Researcher: The target is a phasin domain-containing protein: MNPNISGFPMTADAQFATLDQVDGNRAPNPFSSTKPLVSPVSGLANDYLNLFNELVMMLEQLPHMPELIDDLLVWRPVTYKEYFERSQLPGRHSALAAYDRVSPDFKRRFEAYVAELDTIAVAAVASVRLQYRTGSPQNIDRLAGTCARAGEKMRAILNKASRLVNYARLSDD

The starting binder is a nanobody: EVQLVESGGGVVQPGGSLRLSCVASRITDEISAAAWYRQTPGNQRDWLATIFSNGNIMYADSVKGRFTVSRDNAKNTVYLQMNSLRPEDTALYYCRDIAAFYWGQGTLVTVSS

Structure prediction before any mutation:
């Protein structure tokens, strides 16, 4: 396992070897547990960050695939609680309950990262929308610069947010 | 908000193939851009591929060359064709419309000899 923003321990291979050798002490469907959704060290669910990861992917590719513009412009901010309230993910109710119990230091730091991400994302989408609305496709370099800067900033923050969620790291180191 | 439903999971031997489907639950909903993810026990949900509204596709390096995404707009369906399956591909597979915040229940793929 070598995830870009995740630091969870070893891969599905260990778990799948266990699945291949089903015994009477384990459930046939190990994916029914709520533990994988919520990190046991932070009480937060990293799945929420996928909203930002998807935007970063679009920002990074937009200069090479301008036709992505319509998909990018539908992105909008969603709060952590709204995300799980509207989700059908197994364990969503546990994630909501756990959020109410997250330590004040973790919650404050996590919400600060989310606020930074929201600020950058909203500004980036607005800038792209304006450039598209003006009908000035000759500003490709400006568009590419906007997307690259926003994507780089968001990816750095996403790395920090993921470390907070997965490893309970309050330090920016 | 578009809700997508995954199906087509099952048990397959290593080296085998399987095709997953992702369909809008309401016939009147149009899929804008759909992303495929998978999740193994104890791990985060990993991104696999995204097919955008114009048909362009991005793949994660881990599945490039083995997995193919396609869409059939007449059937309002997105597919994930998985070839050369390996035991490490065993996971719960999800699809999601990027314009919606919905995650379904997923479909289980088991690759075992």
């Amino acid at each position: 396992m070598n995830p870009n923003i995740s630091g969870f321990p070893m891969t599905a291979d260990a778990q799948f070897a266990t699945l291949d050798q089903v015994d009477g002490n384990r459930a046939p469907n190990p994916f029914s547990s709520t533990k994988p959704l919520v990190s046991p060290v932070s009480g937060l669910a990293n799945d929420y960050l996928n909203l930002f990861n998807e935007l970063v992917m679009m920002l990074e590719q937009l200069p090479h695939m301008p036709e992505l513009i319509d998909d990018l412009l539908v992105w909008r901010p969603v709060t952590y609680k709204e995300y799980f309230e509207r989700s059908q993910l197994p364990g969503r109710h546990s994630a909501l309950a756990a959020y109410d119990r997250v330590s004040p230091d973790f919650k404050r730091r996590f919400e600060a990262y989310v606020a930074e991400l929201d600020t950058i994302a909203v500004a980036a989408v607005a800038s792209v929308r304006l450039q598209y609305r003006t009908g000035s496709p000759q500003n490709i370099d400006r568009l590419a610069g906007t997307c690259a800067r926003a994507g780089e900033k968001m990816r750095a923050i996403l790395n920090k947010a993921s470390r907070l969620v997965n490893y309970a790291r309050l330090s920016d180191d | 908000e578009v809700q997508l439903v995954e199906s087509g999971g099952g048990v397959v031997q290593p080296g085998g193939s399987l095709r997953l489907s992702c369909v809008a639950s309401r016939i009147t909903d149009e899929i804008s851009a759909a992303a495929w993810y998978r999740q193994t026990p104890g791990n985060q949900r990993d991104w696999l591929a995204t097919i955008f509204s114009n048909g362009n596709i991005m793949y994660a390096d881990s599945v490039k060359g083995r997995f193919t995404v396609s869409r059939d707009n007449a059937k309002n369906t997105v597919y994930l064709q998985m070839n050369s399956l390996r035991p490490e591909d065993t996971a719960l597979y999800y699809c999601r419309d990027i314009a919606a915040f919905y995650w379904g229940q997923g479909t289980l793929v088991t690759v075992s000899s």

How does it sit?

Modeller: Structures and binding effects alike are computed, not measured. Numbering runs sequentially along each chain, without an antibody scheme.

The binder's CDR2 loop meets a partly greasy, partly acidic surface: its F52 lies against target M58, L68 and D71, and its S53 hydrogen-bonds to that aspartate. In CDR3, binder R96 forms a salt bridge with target E54. The framework also takes part, with binder Y37, R45 and W103 reaching target E54, D47 and Y83 respectively.

Researcher: In CDR3, binder A99 touches target V74, and binder F101 touches target L51, R76, V78 and R86. Is the A99R, F101P variant predicted to bind more strongly or more weakly?

Modeller: More strongly, by prediction, so it becomes the parent sequence for further edits. The arginine keeps target V74 and the proline keeps target L51 and V78. The binder shifts, and its Y102 gains a hydrogen bond to target E82. Proline may set the loop's shape, but neither edit is isolated.

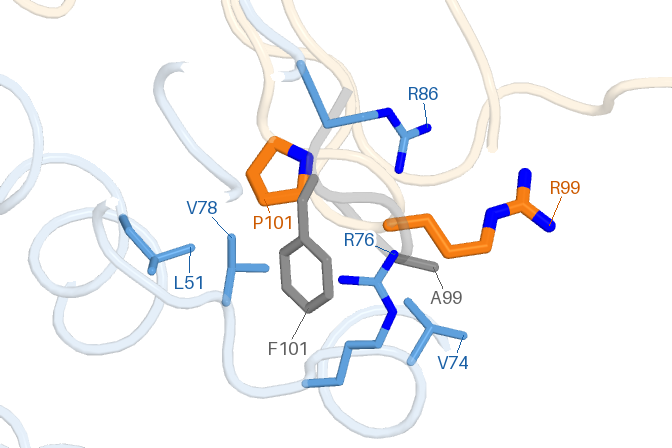
F101P and A99R near target L51, V74, R76, V78 and R86, with old side chains gray, new ones orange and target residues blue. The close-ups each come from a single predicted structure, whose polar contacts are dashed; the text counts only contacts that most of the models share.

Researcher: Binder F52 rests on target M58, M65, L68 and D71, and binder Y102 on target E82, Y83, R86 and S87. Would F52M with Y102R leave predicted binding unaffected?

Modeller: No, predicted binding drops sharply, with no reliable placement of the binder. Losing either aromatic ring could be responsible.

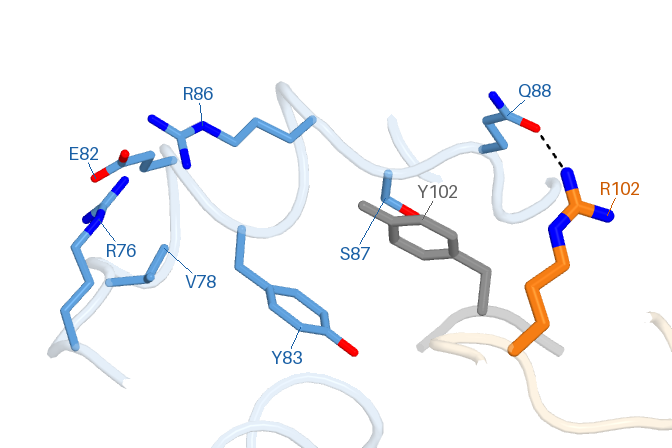
Y102R with target residues including E82, Y83, R86 and S87.

Researcher: Binder N54, in CDR2, only grazes target E67. Is modelled binding impaired by N54K?

Modeller: Not at all; it is predicted to be greatly enhanced, and the edit is kept. The lysine and binder N56 both settle against target E67, and binder R96 gains a hydrogen bond to target Y83. A positive charge probably suits the acidic patch around target E67 and D70.

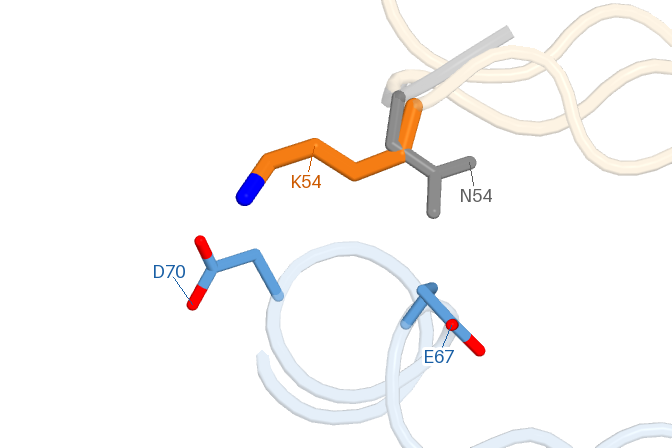
N54K beside target E67 and D70.

Researcher: Binder T28, in CDR1, has no lasting contact with the target. Suppose T28N is introduced: what happens?

Modeller: Predicted binding stays put, as does the parent sequence. Asparagine makes no stable contact either, which likely explains it.

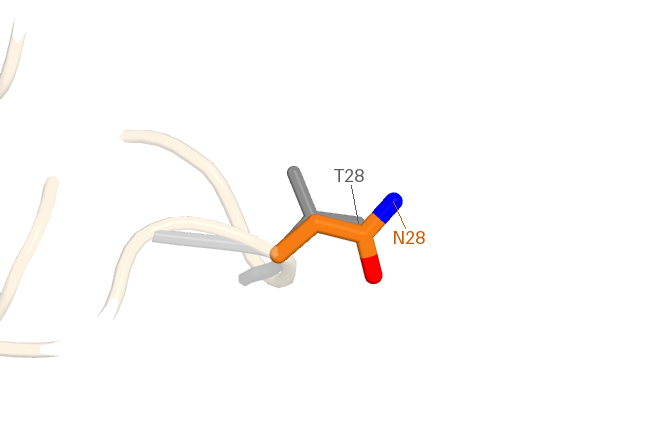
T28N, with the old binder overlaid on the new pose and no target residue close enough to draw.

Researcher: Binder N56, in CDR2, touches target M65 and E67. True or false: T28N with N56V changes predicted binding very little.

Modeller: True, so the pair is set aside. Valine touches the same residues. In a shifted pose, binder K54 gains a salt bridge to target D70 while binder R96 loses its bond to target Y83, possibly an even trade.

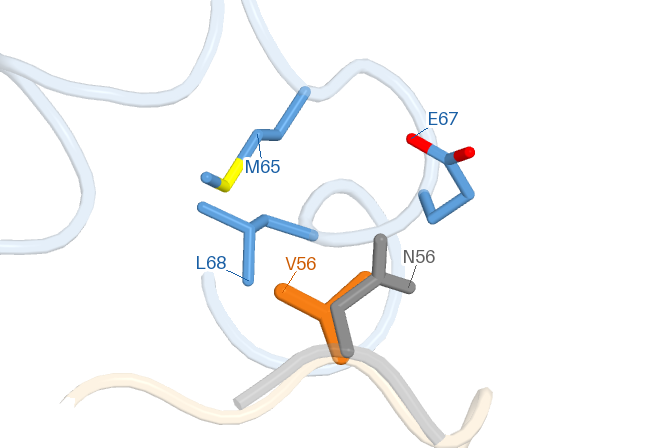
N56V beside target M65, E67 and L68.

Researcher: Binder S32 grazes target D71, binder F52 and I98 both touch target M58 and D71, and binder M58 meets target M57 and Q61. What happens with S32Y, F52R, M58H and I98F?

Modeller: Predicted binding deteriorates badly, and no trustworthy pose emerges. A charge on the greasy patch or crowding by larger rings could be the cause; these edits can't be separated.

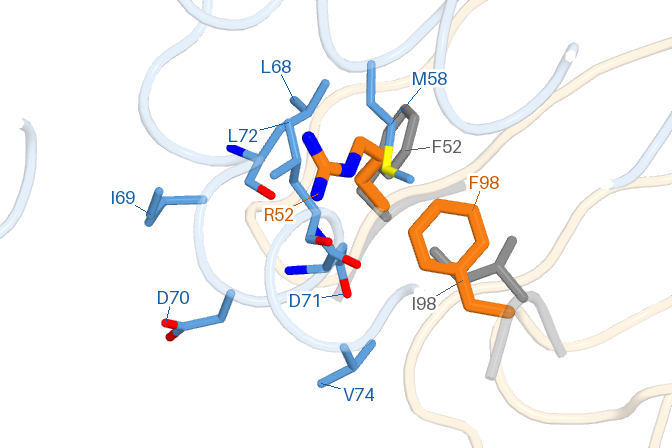
F52R and I98F overlaid on the earlier pose, near target M58, L68, D71 and V74.

Researcher: Binder S32 and A33 lie by target D71, binder N56 by target M65 and E67, and binder R99 by target V74. Is the S32E, A33S, N56V, R99P variant expected to be stronger or weaker?

Modeller: Neither; it is predicted to be on par with the parent sequence, which stays. The glutamate finds no partner, the serine hydrogen-bonds to target D71, the valine adds target L68, and the proline keeps target V74. The pose moves and binder E1 loses its salt bridge to target R86, so gains and losses may cancel.

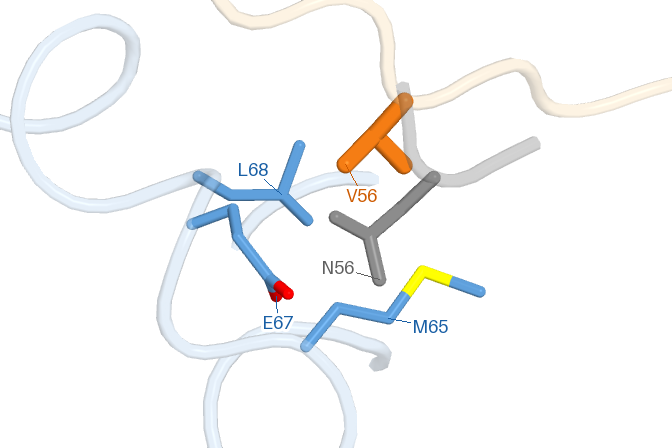
N56V with target M65, E67 and L68.

Researcher: Binder D29, in CDR1, makes no consistent contact. Is it true that D29Y would leave predicted binding unaffected?

Modeller: Yes, essentially, and it isn't kept. The tyrosine also fails to engage the target, presumably lying too far away.

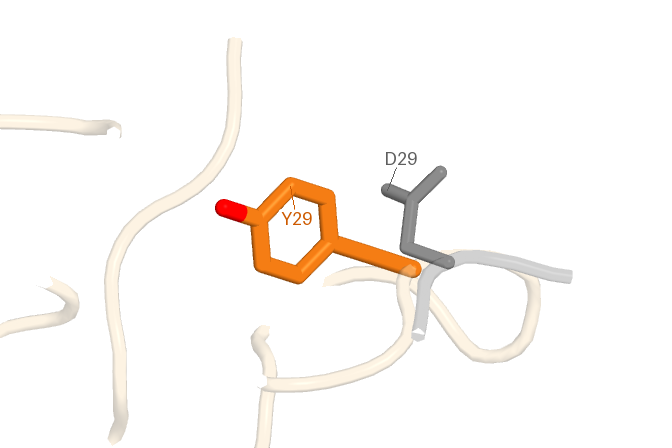
D29Y, with no target residue close enough to draw.

Researcher: Binder S53 hydrogen-bonds to target D71 through both backbone and side chain. Is modelled binding impaired by S53Y?

Modeller: Yes, it is predicted to be impaired, so serine stays. Only the backbone bond survives, suggesting that serine's hydroxyl sits at a distance from the carboxylate that the much longer tyrosine cannot match.

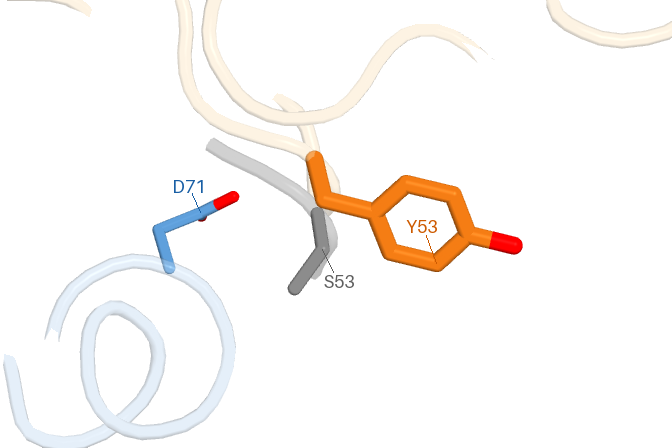
S53Y beside target D71.

Researcher: Binder T28, I57 and A100 lack stable contacts, while binder N56 touches target M65 and E67. What if T28N, N56V, I57T and A100G go in together?

Modeller: Predicted binding increases, and all four join the parent sequence. The valine keeps those neighbours, the threonine brushes target M65, and the other two make no lasting contact. The binder shifts, its K54 bridging to target D70 and its M58 reaching target L68. Since T28N with N56V is neutral, I57T or A100G probably matters, perhaps in combination with them.

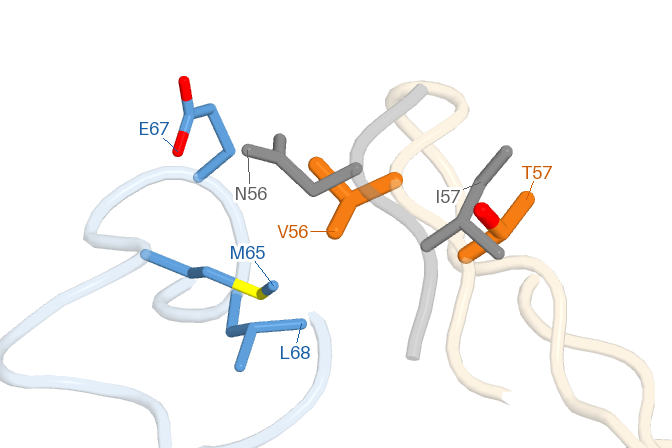
N56V and I57T near target M65, E67 and L68.

Researcher: Binder F52 and I98 share target M58, binder K54 meets target E67 and D70, and binder P101 touches target Y83 and R86. True or false: F52D, K54R, I98K and P101N together change little.

Modeller: False; predicted binding deteriorates severely, leaving no dependable pose. Putting charges in place of two hydrophobic side chains is a plausible cause, though no edit is isolated here.

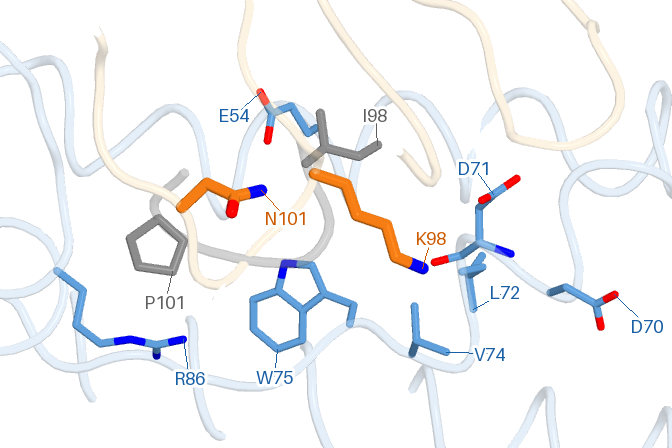
P101N and I98K overlaid on the earlier pose, near target E54, D71, V74 and R86.

Researcher: Binder R96 has its salt bridge to target E54 and hydrogen bond to target Y83. What happens when the binder carries R96L?

Modeller: Predicted binding stays about level, and arginine is retained. Leucine only brushes target E54, but the pose shifts and the backbone of binder G100 bonds to target R86. The salt bridge appears dispensable.

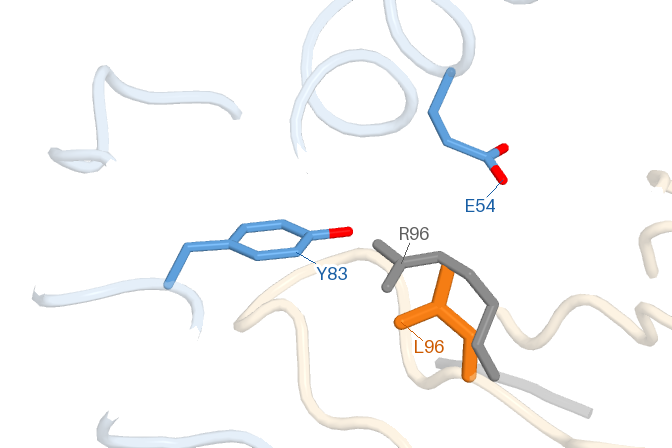
R96L beside target E54 and Y83.

Researcher: Binder F52 covers target M58, L68 and D71. Is F52D alone predicted to be stronger or weaker?

Modeller: Far weaker in the prediction, with no convincing placement. Aspartate probably both uncovers the hydrophobic patch and repels target D71. This edit could by itself account for the collapse of the earlier variant containing it.

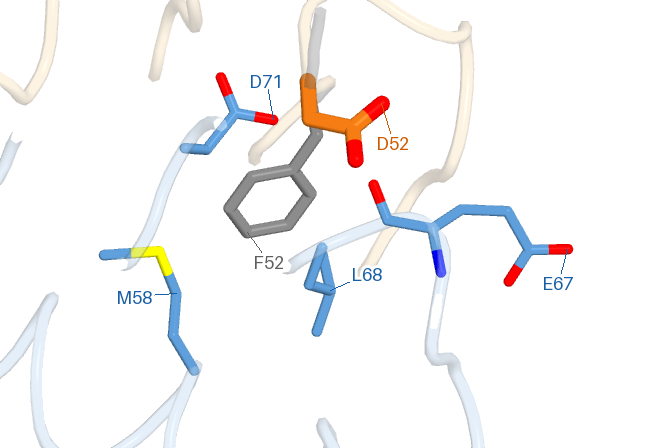
F52D overlaid on the earlier pose, near target M58, E67, L68 and D71.

Researcher: Returning to binder R96, against target E54 and Y83, would R96S leave predicted binding unaffected?

Modeller: No, predicted binding drops. Serine hardly reaches target E54. Leucine gives up the same bonds without penalty, so lost bulk is a likelier reason than lost charge.

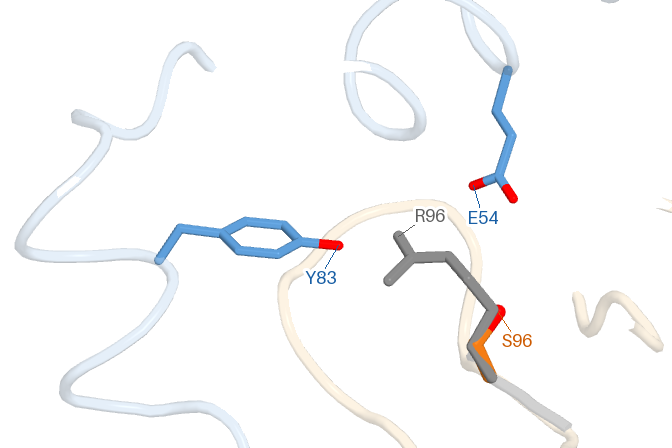
R96S beside target E54 and Y83.

Researcher: Binder K54 lies along target E67 and pairs with target D70. Is modelled binding impaired by K54Y?

Modeller: Yes, the predicted loss is large, and the binder's position becomes uncertain. A bulky neutral ring probably cannot replace a flexible positive side chain among these acids.

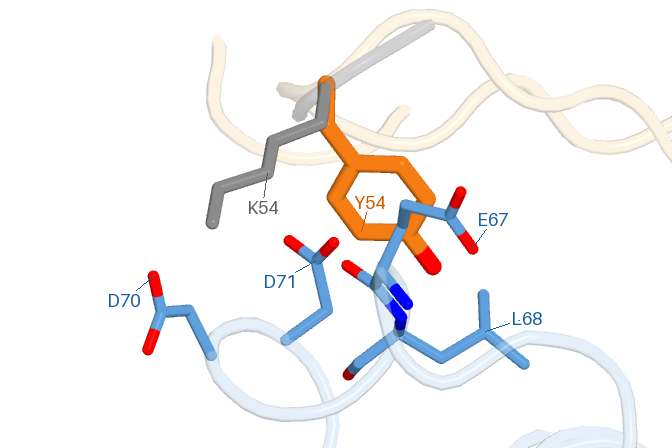
K54Y overlaid on the earlier pose, near target E67, L68, D70 and D71.

Researcher: Binder S32 skims target D71, binder F52 covers target M58, L68 and D71, and binder V56 and T57 lie by target M65. Suppose S32T, F52L, V56L and T57S are introduced.

Modeller: Predicted binding decreases. Binder T32 and L56 keep their predecessors' contacts, but in a shifted pose binder S57 slips off target M65 and binder L52 misses target M58. The missing ring is a reasonable suspect, though the other edits may contribute.

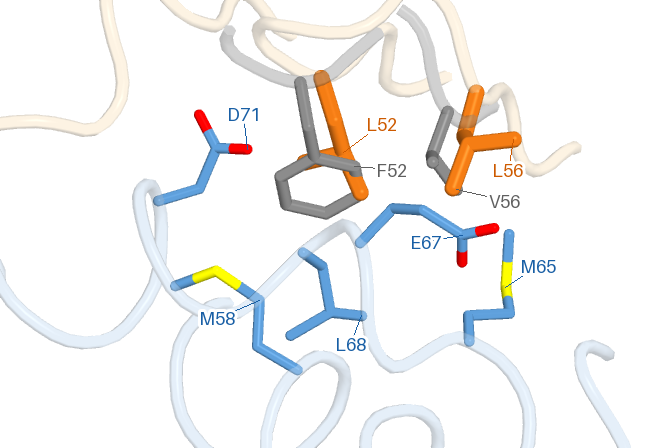
F52L and V56L near target M58, M65, E67, L68 and D71.

Researcher: True or false: R96H, replacing the arginine bonded to target E54 and Y83, changes predicted binding very little.

Modeller: True, and the parent sequence stands. The pose adjusts and histidine hydrogen-bonds to target E54. Like leucine, it may fill enough space where serine does not.

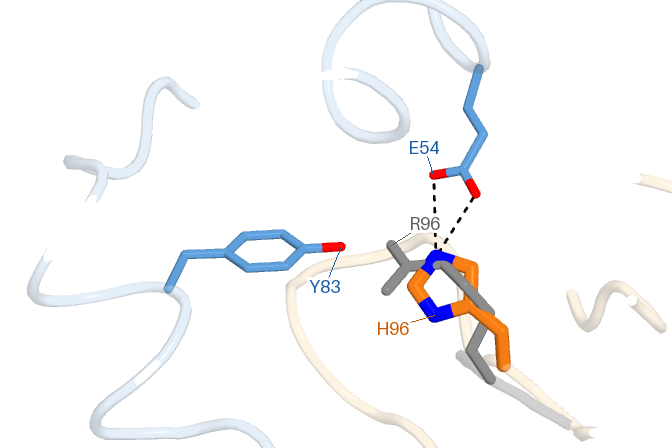
R96H beside target E54 and Y83.

Researcher: What happens with F52P, which replaces the ring lying on target M58, L68 and D71?

Modeller: Binding is predicted to deteriorate. Proline keeps only target L68, and the binder shifts. It probably covers too little of the patch and may also bend CDR2.

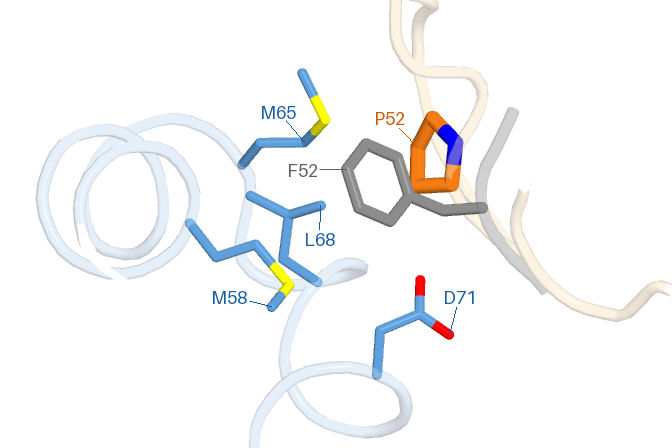
F52P near target M58, M65, L68 and D71.

Researcher: Which design comes out best?

Modeller: The one carrying T28N, N54K, N56V, I57T, A99R, A100G and F101P. It has a confidently modelled interface and is predicted to bind far better than the start: EVQLVESGGGVVQPGGSLRLSCVASRINDEISAAAWYRQTPGNQRDWLATIFSKGVTMYADSVKGRFTVSRDNAKNTVYLQMNSLRPEDTALYYCRDIRGPYWGQGTLVTVSS

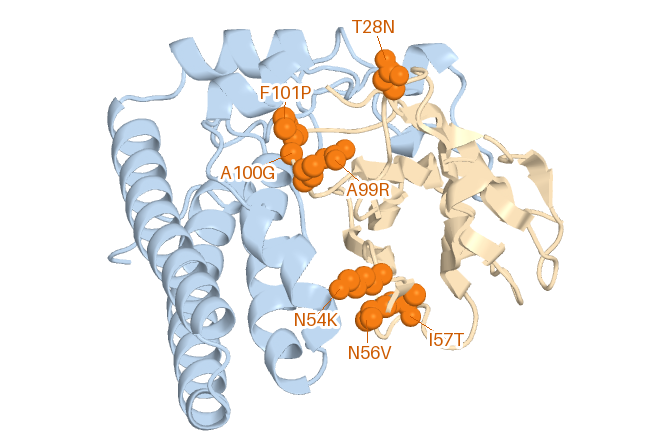
The final complex, with the target pale blue, the binder pale orange and side chains that differ from the start as orange spheres.

Researcher: What does this target want from a binder?

Modeller: The predictions favor a CDR2 with phenylalanine at 52 over target M58 and L68, a small hydrogen-bonding serine at 53 for target D71, and a positive lysine at 54 for target E67 and D70.

In CDR3 they favor some bulk at 96, facing target E54, where arginine, leucine and histidine all serve. The best design also sets binder I98 against target M58 and binder P101 and Y102 against target R86, though none is tested alone. Framework Y37, Q44, R45, W47 and W103 of the binder supply further contacts and are never varied. Edits at binder 28 and 29 make little difference on their own.

The predictions argue against aspartate or proline at binder 52, tyrosine at 53 or 54, and a side chain as small as serine at 96. Every variant that gives up binder F52 is predicted to bind worse.